Q: The target is a bacterial 2-amino-4-hydroxy-6-hydroxymethyldihydropteridine diphosphokinase: MIILKNNVYLSLGSNIGNSINILNSAIHNLNVNKNCKVNKISSFYDSEPIGFINQKNFVNCAIKIATNLSPIKLLDLLKIIELNHGRKKNKKKNMPRILDIDIIFFNNLIMNSKNLIIPHPEYFKRRFVLEPLLEISSQKKCPNHGIPLINKLNKCKNQKITIINS

The starting binder is a nanobody: QVQLVESGGGLVQPGGRLRLSCAASGFTSDIIRMQWYRQSPGTERELVAAIALATESTDYGDSVKGRFTISRDNAKTTVYLEMNSLKPEDTATYYCSARGPLDNYWGRGTQVTVSS

Predicted starting complex, target first:
Amino acid sequence: MIILKNNVYLSLGSNIGNSINILNSAIHNLNVNKNCKVNKISSFYDSEPIGFINQKNFVNCAIKIATNLSPIKLLDLLKIIELNHGRKKNKKKNMPRILDIDIIFFNNLIMNSKNLIIPHPEYFKRRFVLEPLLEISSQKKCPNHGIPLINKLNKCKNQKITIINS
Amino acid sequence: QVQLVESGGGLVQPGGRLRLSCAASGFTSDIIRMQWYRQSPGTERELVAAIALATESTDYGDSVKGRFTISRDNAKTTVYLEMNSLKPEDTATYYCSARGPLDNYWGRGTQVTVSS
């Protein structure tokens, strides 16, 4: 029996191809990995892209996983899953993406390294992250500020999203 | 297990109003979203309204925007659908649905008929 002691919140997004199937495939790949278990899946949301006006809306969700992987090893696994769904190595911000998976929270860890920042540095500005996250998160406050996450969500309510029924 | 019981359906004239209720019981603490769907014979179920319980964000089907309002009580185990300016096209069986973190639950439905 493998003990999965770390609780992690991930944000998933896609705006190329059949985005709902792509997110479900990524969630399945995480759940069948021996080092991970998916414990919670948020609603899926349709959101307007940030930056590029000529791209399709994103489909976004949040998930809670349990894992025995370290943050860096989890990042490596997530990059493999993104590549298996056709992600190009061009990582320009807000470009169209087949699959994008971000670590938002890893336990209560605050980490700032060259290759990985936890909590994710932009999560609190993005309704498409906060709305799904708040559906499933036991973490109700920003880890490093103590500010309630609902307060951050209220500041980005002008960002349009809709719940996808699937 | 979660059980959902709808009530408040009935016969109403065009332009009328109704209030549907959905009471959730059982292991309800993990419910993340509650919804109303409707279905007429020979059609697929369509979303009418949804409310995310943690954020109270709401969403509505295009055909009911401005006429229907989803809300919930303070205990977060009952949701309501206030239906105003009812039209014959709103005639359907209305189903309550609850989404948990891994599971979906459905009520048995309540009939709404809009006819003169």
């Amino acid at each position: 029996m493998i003990i999965l002691k770390n609780n992690v919140y991930l944000s998933l997004g896609s705006n190329i191809g059949n985005s709902i199937n792509i997110l479900n495939s990524a969630i399945h790949n995480l759940n069948v990995n021996k080092n991970c278990k998916v414990n919670k899946i948020s609603s899926f949301y349709d959101s307007e892209p940030i930056g590029f006006i000529n791209q399709k809306n994103f489909v976004n969700c949040a998930i809670k996983i349990a894992t025995n992987l370290s943050p860096i090893k989890l990042l490596d696994l997530l990059k493999i899953i993104e590549l298996n769904h056709g992600r190009k190595k061009n990582k320009k911000k807000n470009m169209p993406r087949i699959l994008d998976i971000d670590i938002i929270f890893f336990n209560n860890l605050i980490m700032n390294s060259k290759n990985l920042i936890i909590p994710h540095p932009e999560y609190f500005k993005r309704r498409f992250v906060l709305e799904p996250l708040l559906e499933i998160s036991s973490q109700k406050k920003c880890p490093n500020h103590g500010i309630p996450l609902i307060n951050k969500l209220n500041k980005c309510k002008n960002q349009k999203i809709t719940i996808i029924n699937s | 297990q979660v059980q959902l019981v709808e009530s408040g359906g009935g016969l109403v004239q065009p332009g009328g109003r109704l209030r549907l209720s959905c009471a959730a019981s059982g292991f309800t603490s993990d419910i993340i979203r509650m919804q109303w769907y409707r279905q007429s014979p020979g059609t697929e179920r369509e979303l009418v309204a949804a409310i995310a319980l943690a954020t109270e964000s709401t969403d509505y089907g295009d055909s009911v925007k401005g006429r229907f309002t989803i809300s919930r009580d303070n205990a977060k185990t009952t949701v309501y659908l206030e239906m105003n300016s009812l039209k014959p096209e709103d005639t359907a069986t209305y189903y309550c649905s609850a989404r948990g973190p891994l599971d979906n639950y459905w009520g048995r439905g309540t009939q709404v008929t809009v006819s003169s």

A: Every structure and binding outcome here is computed rather than measured.

Q: Numbering each chain sequentially, what does R33Y do?

A: The binder's Arg33, in CDR1, hydrogen-bonds to target Ser43 and rests against Ile163. Tyrosine is predicted to weaken binding greatly, so the start remains the running best. No reliable pose emerges, but a rigid ring may fit poorly where a flexible arginine lies.

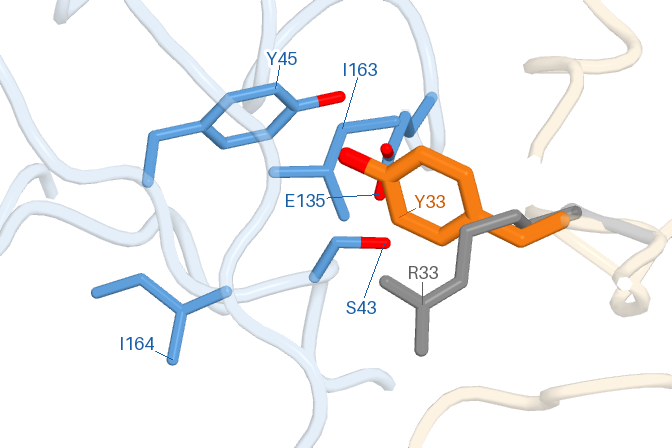
R33Y near target Ser43 and Ile163, with the old side chain gray, the new one orange and target residues blue. In every panel, a dashed line is a polar contact in that particular model; the description keeps to bonds found in a majority of the models.

Q: What about R33G+D59R+P101F?

A: Besides Arg33, this replaces CDR2's Asp59, which grazes target Thr162 and Ile163, and CDR3's Pro101, which lies against target Lys40 and shares a backbone hydrogen bond with Ile41. The design comes out behind in the prediction. Its placement is uncertain, and no single substitution can be blamed.

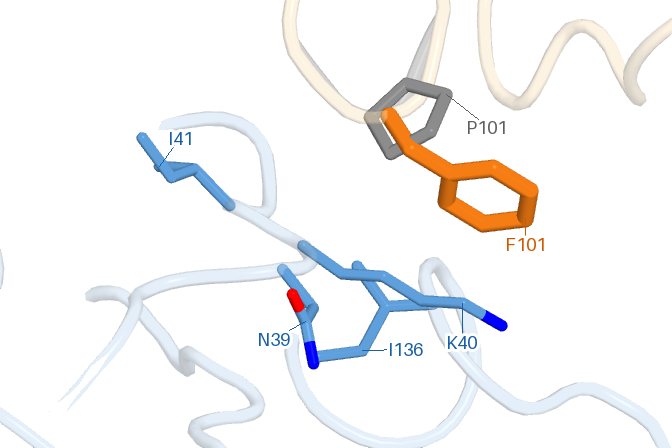
P101F beside target Asn39, Lys40 and Ile41.

Q: And I32V+G100N+L102E?

A: Ile32 in CDR1 contacts target Ser42 and Glu135. In CDR3, Gly100 skims target Ile41, while Leu102 leans on target Asn39 and Ile41. The set is predicted to diminish binding. There is no dependable pose, though lost hydrophobic contact is a plausible cost.

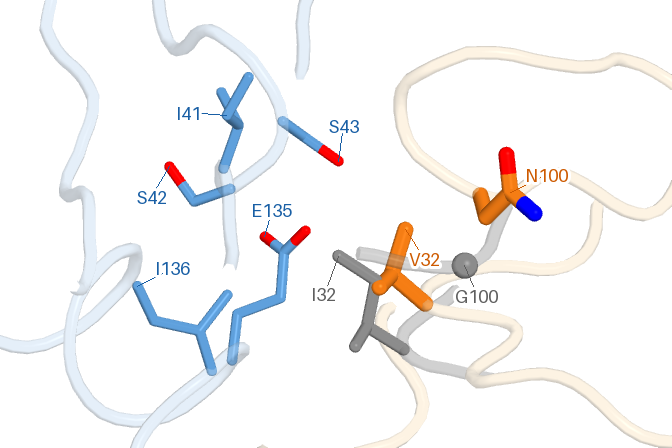
I32V+G100N near target Ile41, Ser42 and Glu135.

Q: How does R99K fare?

A: Arg99 in CDR3 hydrogen-bonds to the target backbone at Ile41 and Ser42. Lysine is predicted to boost binding, giving a new running best. It keeps the bond to Ile41 and settles against target Ser42 and Ser43, which suggests that a slimmer positive side chain suits this spot.

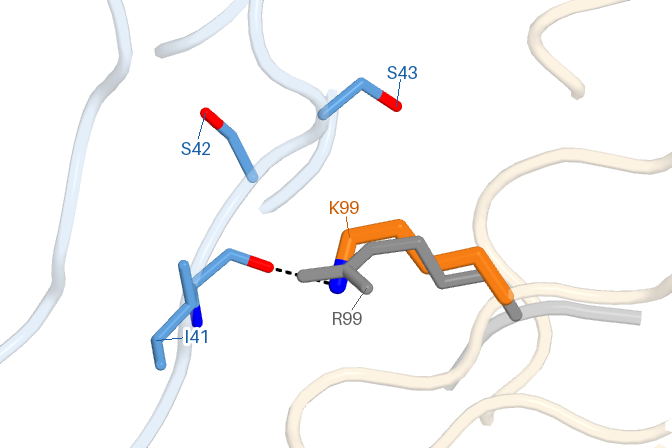
R99K beside target Ile41, Ser42 and Ser43.

Q: With Lys99 in place, what does R33L+A50N+A52W do?

A: Binder Arg33 still meets target Ser43 and Ile163. In CDR2, Ala50 brushes target Ile163, and Ala52 brushes target Tyr45 and Glu135. The combination is predicted to be very damaging and cannot be placed reliably. Tryptophan may crowd the interface, or losing Arg33 may be enough.

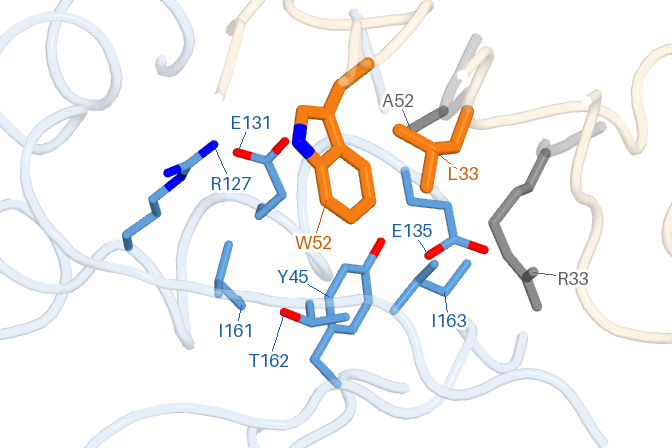
R33L+A52W near target Tyr45, Glu135 and Ile163.

Q: What happens with A52S+K99R+P101G?

A: This alters the lightly engaged Ala52 and both binder residues that bond to the backbone of target Ile41. It comes out far behind in the prediction, with no trustworthy pose. Restoring arginine undoes the earlier gain, and glycine may make CDR3 too flexible.

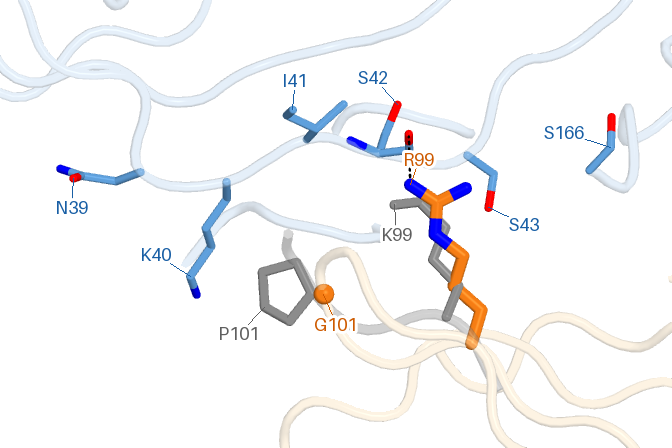
K99R+P101G beside target Lys40, Ile41 and Ser42.

Q: And I32N+R33N+N104Q?

A: Binder Ile32 touches target Ser42, Arg33 meets target Ser43 and Ile163, and CDR3's Asn104 just reaches target Ser166. The design is predicted to weaken binding sharply. Its geometry is unresolved, but two short polar side chains may cover the target poorly.

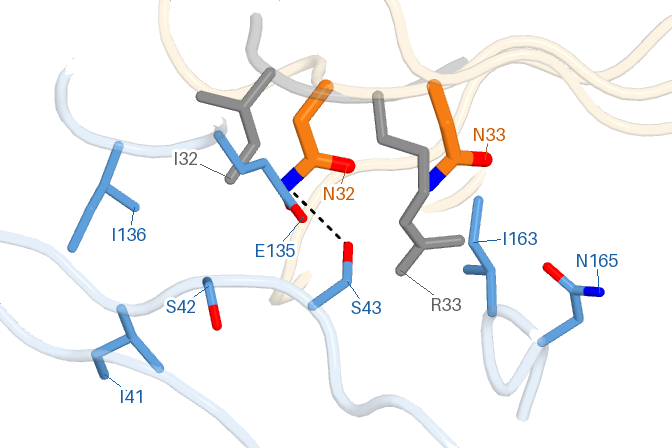
I32N+R33N near target Ser42, Ser43 and Ile163.

Q: What about I32L+A52P+P101D?

A: Binder Ile32 rests on target Ser42, Ala52 grazes target Tyr45 and Glu135, and Pro101 meets target Lys40 and Ile41. The set is predicted to strengthen binding and becomes the running best.

Leu32 now contacts target Ile136, and Pro52 contacts target Ile163. Asp101 keeps proline's contacts and adds a salt bridge to target Lys40, which also gains a salt bridge from binder Asp30 and contact with binder Leu102. Charge pairing around that lysine and better hydrophobic contact probably help, though their shares cannot be separated.

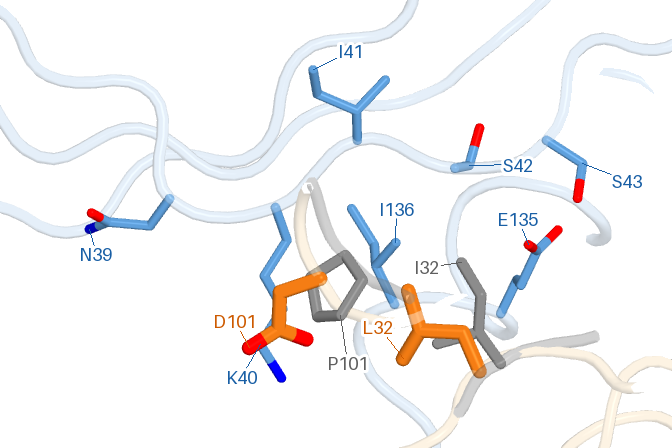
I32L+P101D near target Lys40, Ile41 and Ile136.

Q: From there, what does A54G+S57R+D103E do?

A: In CDR2, Ala54 rests on target Ser138, and Ser57 hydrogen-bonds to target Glu131 and Lys157. CDR3's Asp103 has no lasting contact. The design is predicted to diminish binding.

Arg57 forms a salt bridge with Glu131 and reaches target Ile150 and Leu153, but Gly54 hardly meets Ser138. Binder Thr55 loses its bond to Glu131 and its contact with Leu153, while framework Leu47 leaves target Asn165. These losses may outweigh the new charge pair.

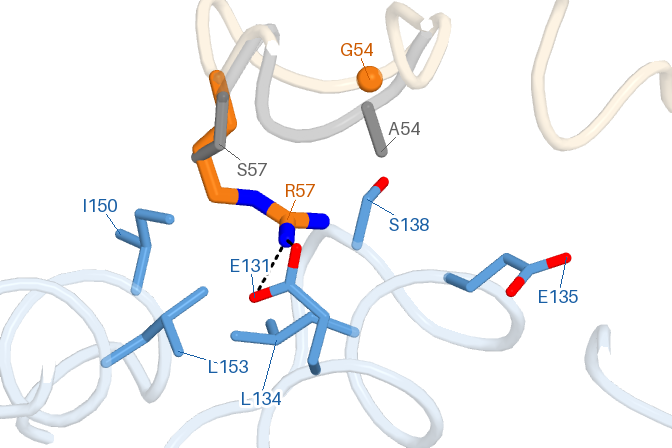
A54G+S57R near target Glu131, Ser138 and Leu153.

Q: And A54G alone?

A: Removing the methyl group that touches target Ser138 is predicted to weaken binding. Gly54 only skims target Ser138 and Gln139, and binder Thr55 and Leu47 suffer the same losses as before. Binder Arg33 gains a salt bridge to target Glu135, and Thr55 reaches target Ile150, but the rearrangement apparently costs more than it returns.

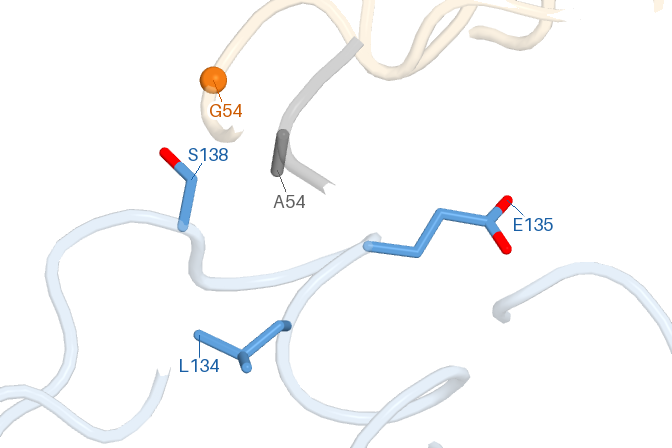
A54G beside target Leu134, Glu135 and Ser138.

Q: And S57R alone?

A: Replacing the serine that bonds to target Glu131 and Lys157 comes out behind in the prediction. Arg57 pairs with Glu131 and touches target Leu153, but sits near the target's positive Arg127. Although binder Arg33 again pairs with Glu135, Leu47 loses its contact, Thr55 its hydrogen bond, and Asp59 its bond to the backbone of target Ile163. In this setting, the long side chain seems to displace its neighbors.

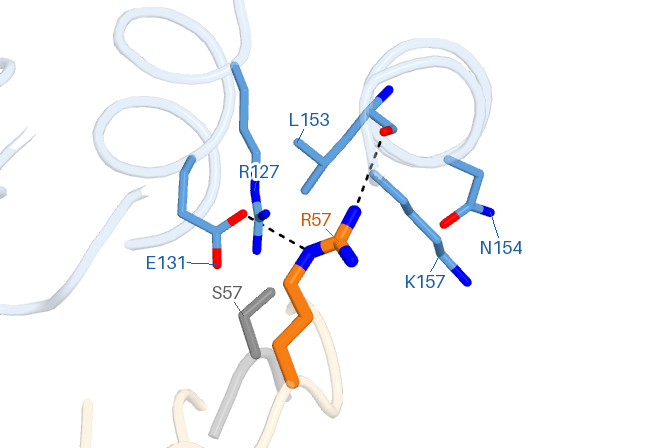
S57R near target Arg127, Glu131 and Lys157.

Q: What does E56G do?

A: Glu56 in CDR2 makes no persistent target contact. Glycine is predicted to be damaging. It touches nothing steadily either, and binder Leu47 loses target Asn165. The local contacts do not explain this result.

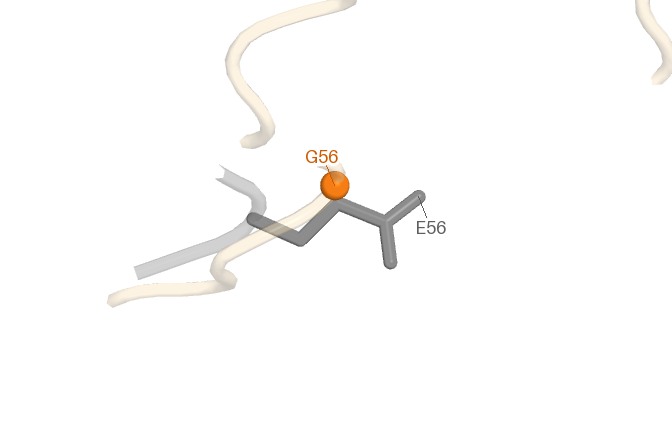
E56G, with no target residue close enough to be drawn.

Q: How about D59T+K99N+D101F?

A: Binder Asp59 touches target Thr162 and bonds to the Ile163 backbone. Lys99 engages target Ile41 and Ser42, and Asp101 holds target Lys40 and Ile41. The design is predicted to diminish binding severely. No clear pose results, perhaps because several polar anchors change at once.

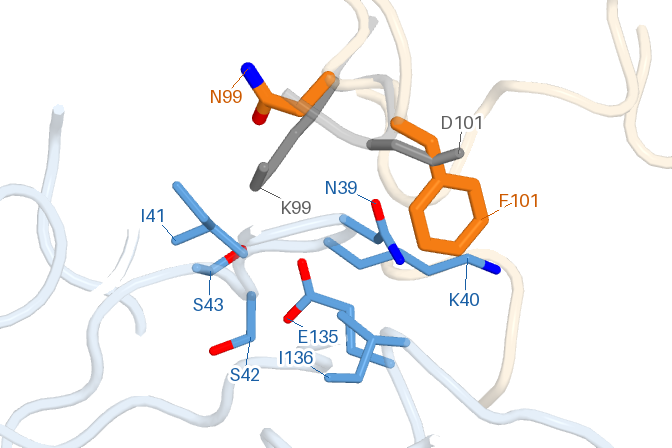
K99N+D101F near target Lys40, Ile41 and Ser42.

Q: And T55S+D59E+D101T?

A: Binder Thr55 bonds to target Glu131 and lies against Leu153, while the two aspartates hold the contacts just described. This comes out far behind in the prediction, without a reliable pose. Threonine cannot form the salt bridge to target Lys40, which may account for part of the drop.

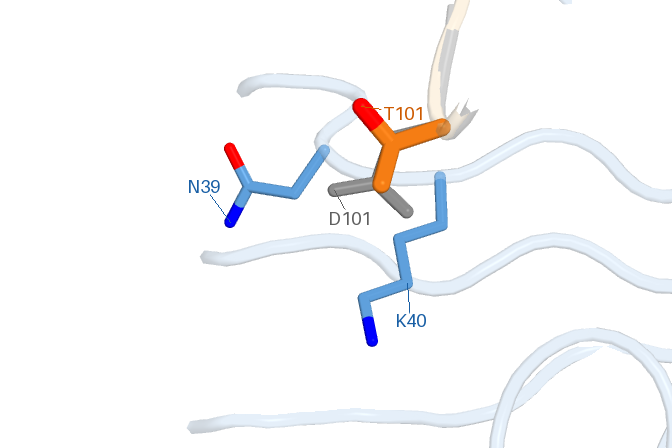
D101T beside target Asn39 and Lys40.

Q: What about L32F+T55W+D101W?

A: Binder Leu32 touches target Ile136, Thr55 meets target Glu131 and Leu153, and Asp101 pairs with target Lys40. The set is predicted to be highly damaging. The binder's position is uncertain, but three large rings may not fit, and the charge at 101 is gone again.

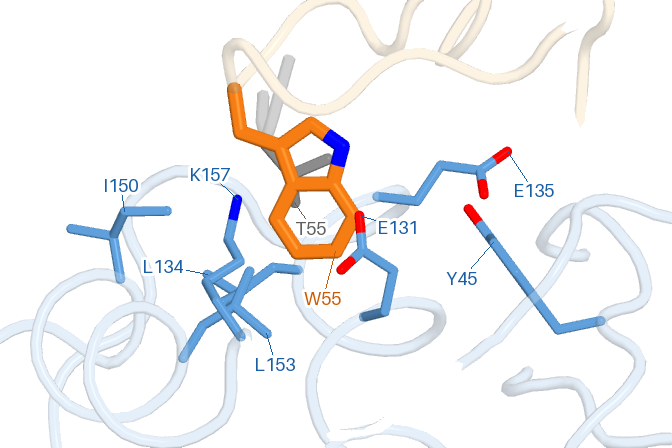
T55W near target Glu131, Leu134 and Leu153.

Q: How does P52T+A54G+S57H fare?

A: In CDR2, Pro52 contacts target Ile163, Ala54 contacts target Ser138, and Ser57 bonds to target Glu131 and Lys157. The design comes out ahead in the prediction and is the new running best.

Thr52 lies against target Glu135, Gly54 grazes target Leu134, and His57 bonds to Glu131. Binder Lys99 gains a salt bridge to Glu135. Meanwhile, binder Arg33 and Thr55 lose their bonds to target Ser43 and Glu131, respectively, and framework Tyr37 stops resting on target Asn165. Since A54G alone is unfavorable, its partners probably either outweigh it or reseat the loop so that glycine fits.

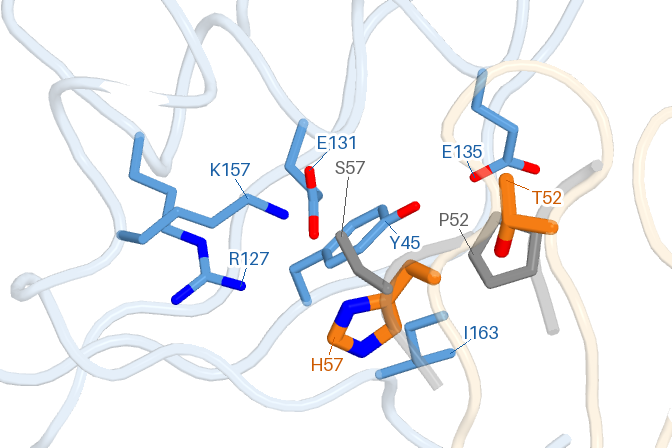
P52T+S57H near target Glu131, Glu135 and Ile163.

Q: On that design, what does S29D+H57R+T58I do?

A: Binder His57 bonds to target Glu131, while Ser29 in CDR1 and Thr58 in CDR2 have no stable contacts. The set is predicted to be advantageous and becomes the running best.

Arg57 forms a salt bridge with Glu131 and bonds to the backbone of target Ile161, despite the target's nearby Arg127. Binder Leu102 also reaches target Val38. Unlike in S57R, the altered CDR2 may position arginine to make that backbone bond. Asp29 and Ile58 make no steady contact but could contribute indirectly.

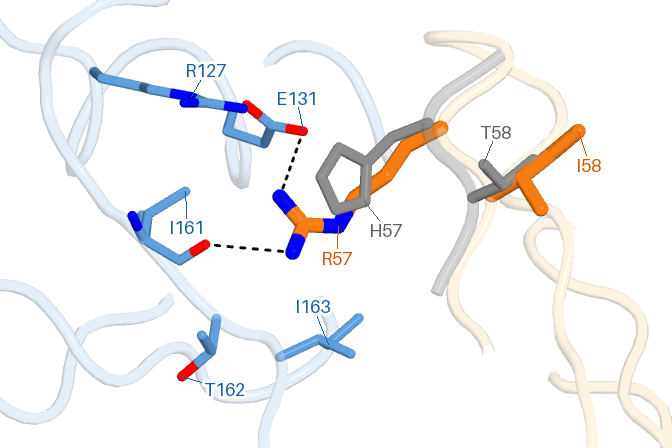
H57R+T58I near target Arg127, Glu131 and Ile161.

Q: And D30E+L32R+L102Q?

A: Binder Asp30 pairs with target Lys40, Leu32 touches target Ile136, and Leu102 lies along target Val38 to Ile41. The design is predicted to weaken binding.

Glu30 has no steady partner, and Arg32 touches target Glu135 but brings positive charge near Lys40. Gln102 bonds to the backbone of target Val38 and Asn39 while covering less of the strand. Binder Lys99 gains contact with target Ser43, but Asp101 loses its salt bridge. Losing both charge pairs with Lys40 is a likely cause.

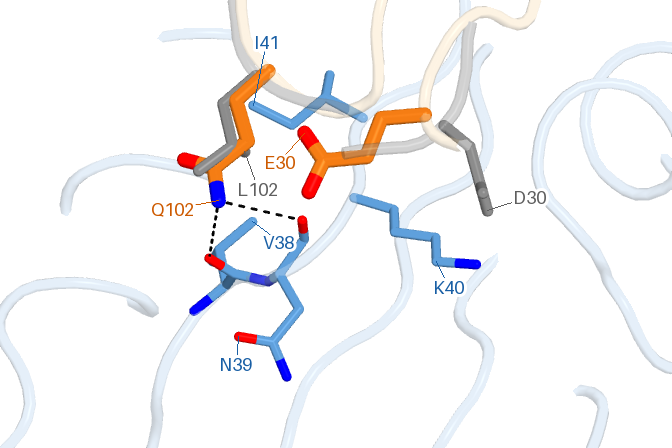
D30E+L102Q beside target Val38, Asn39, Lys40 and Ile41.

Q: Which design is best overall?

A: The one carrying S29D+I32L+A52T+A54G+S57R+T58I+R99K+P101D. It comes out far ahead of the start in the prediction, with a confidently modelled interface.

Its sequence is: QVQLVESGGGLVQPGGRLRLSCAASGFTDDILRMQWYRQSPGTERELVAAITLGTERIDYGDSVKGRFTISRDNAKTTVYLEMNSLKPEDTATYYCSAKGDLDNYWGRGTQVTVSS

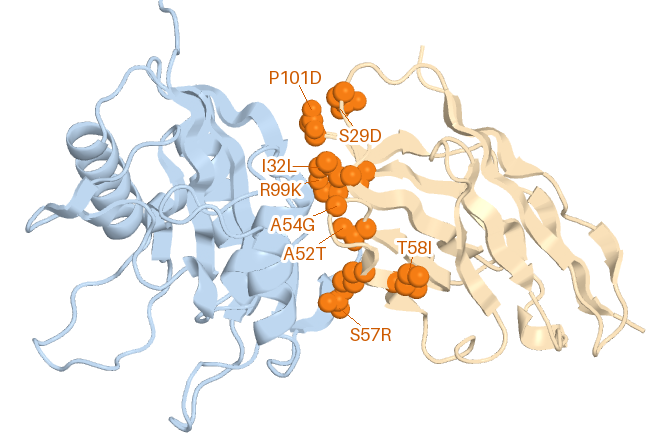
The whole final complex, with the target pale blue, the binder pale orange and side chains that differ from the start as orange spheres.

Q: What does this target want from a binder?

A: Along the target strand from Val38 to Ile41, the predictions favor aspartates at binder positions 30 and 101 to pair with Lys40, and leucine at 102 to cover the strand. They prefer lysine to arginine at 99, where it can reach both the backbone of target Ile41 and the charge of target Glu135.

Along the target's helices, they favor modestly sized side chains: Leu32 on target Ile136, Thr52 on target Glu135, and Thr55 on target Leu134 and Leu153. Binder position 57 suits a polar partner for target Glu131, with arginine favored only alongside other CDR2 changes. Binder Arg33, Tyr37, Leu47 and Asp59 hold the target's end, at Ile163, Asn165 and Ser166.

The predictions argue against replacing binder Arg33, removing the charge from Asp101, adding positive charge near target Lys40, or introducing large aromatic rings, although much of that evidence comes from combined substitutions. Lone glycine substitutions at binder positions 54 and 56 are also disfavored, and CDR2 substitutions are best judged together with their neighbors.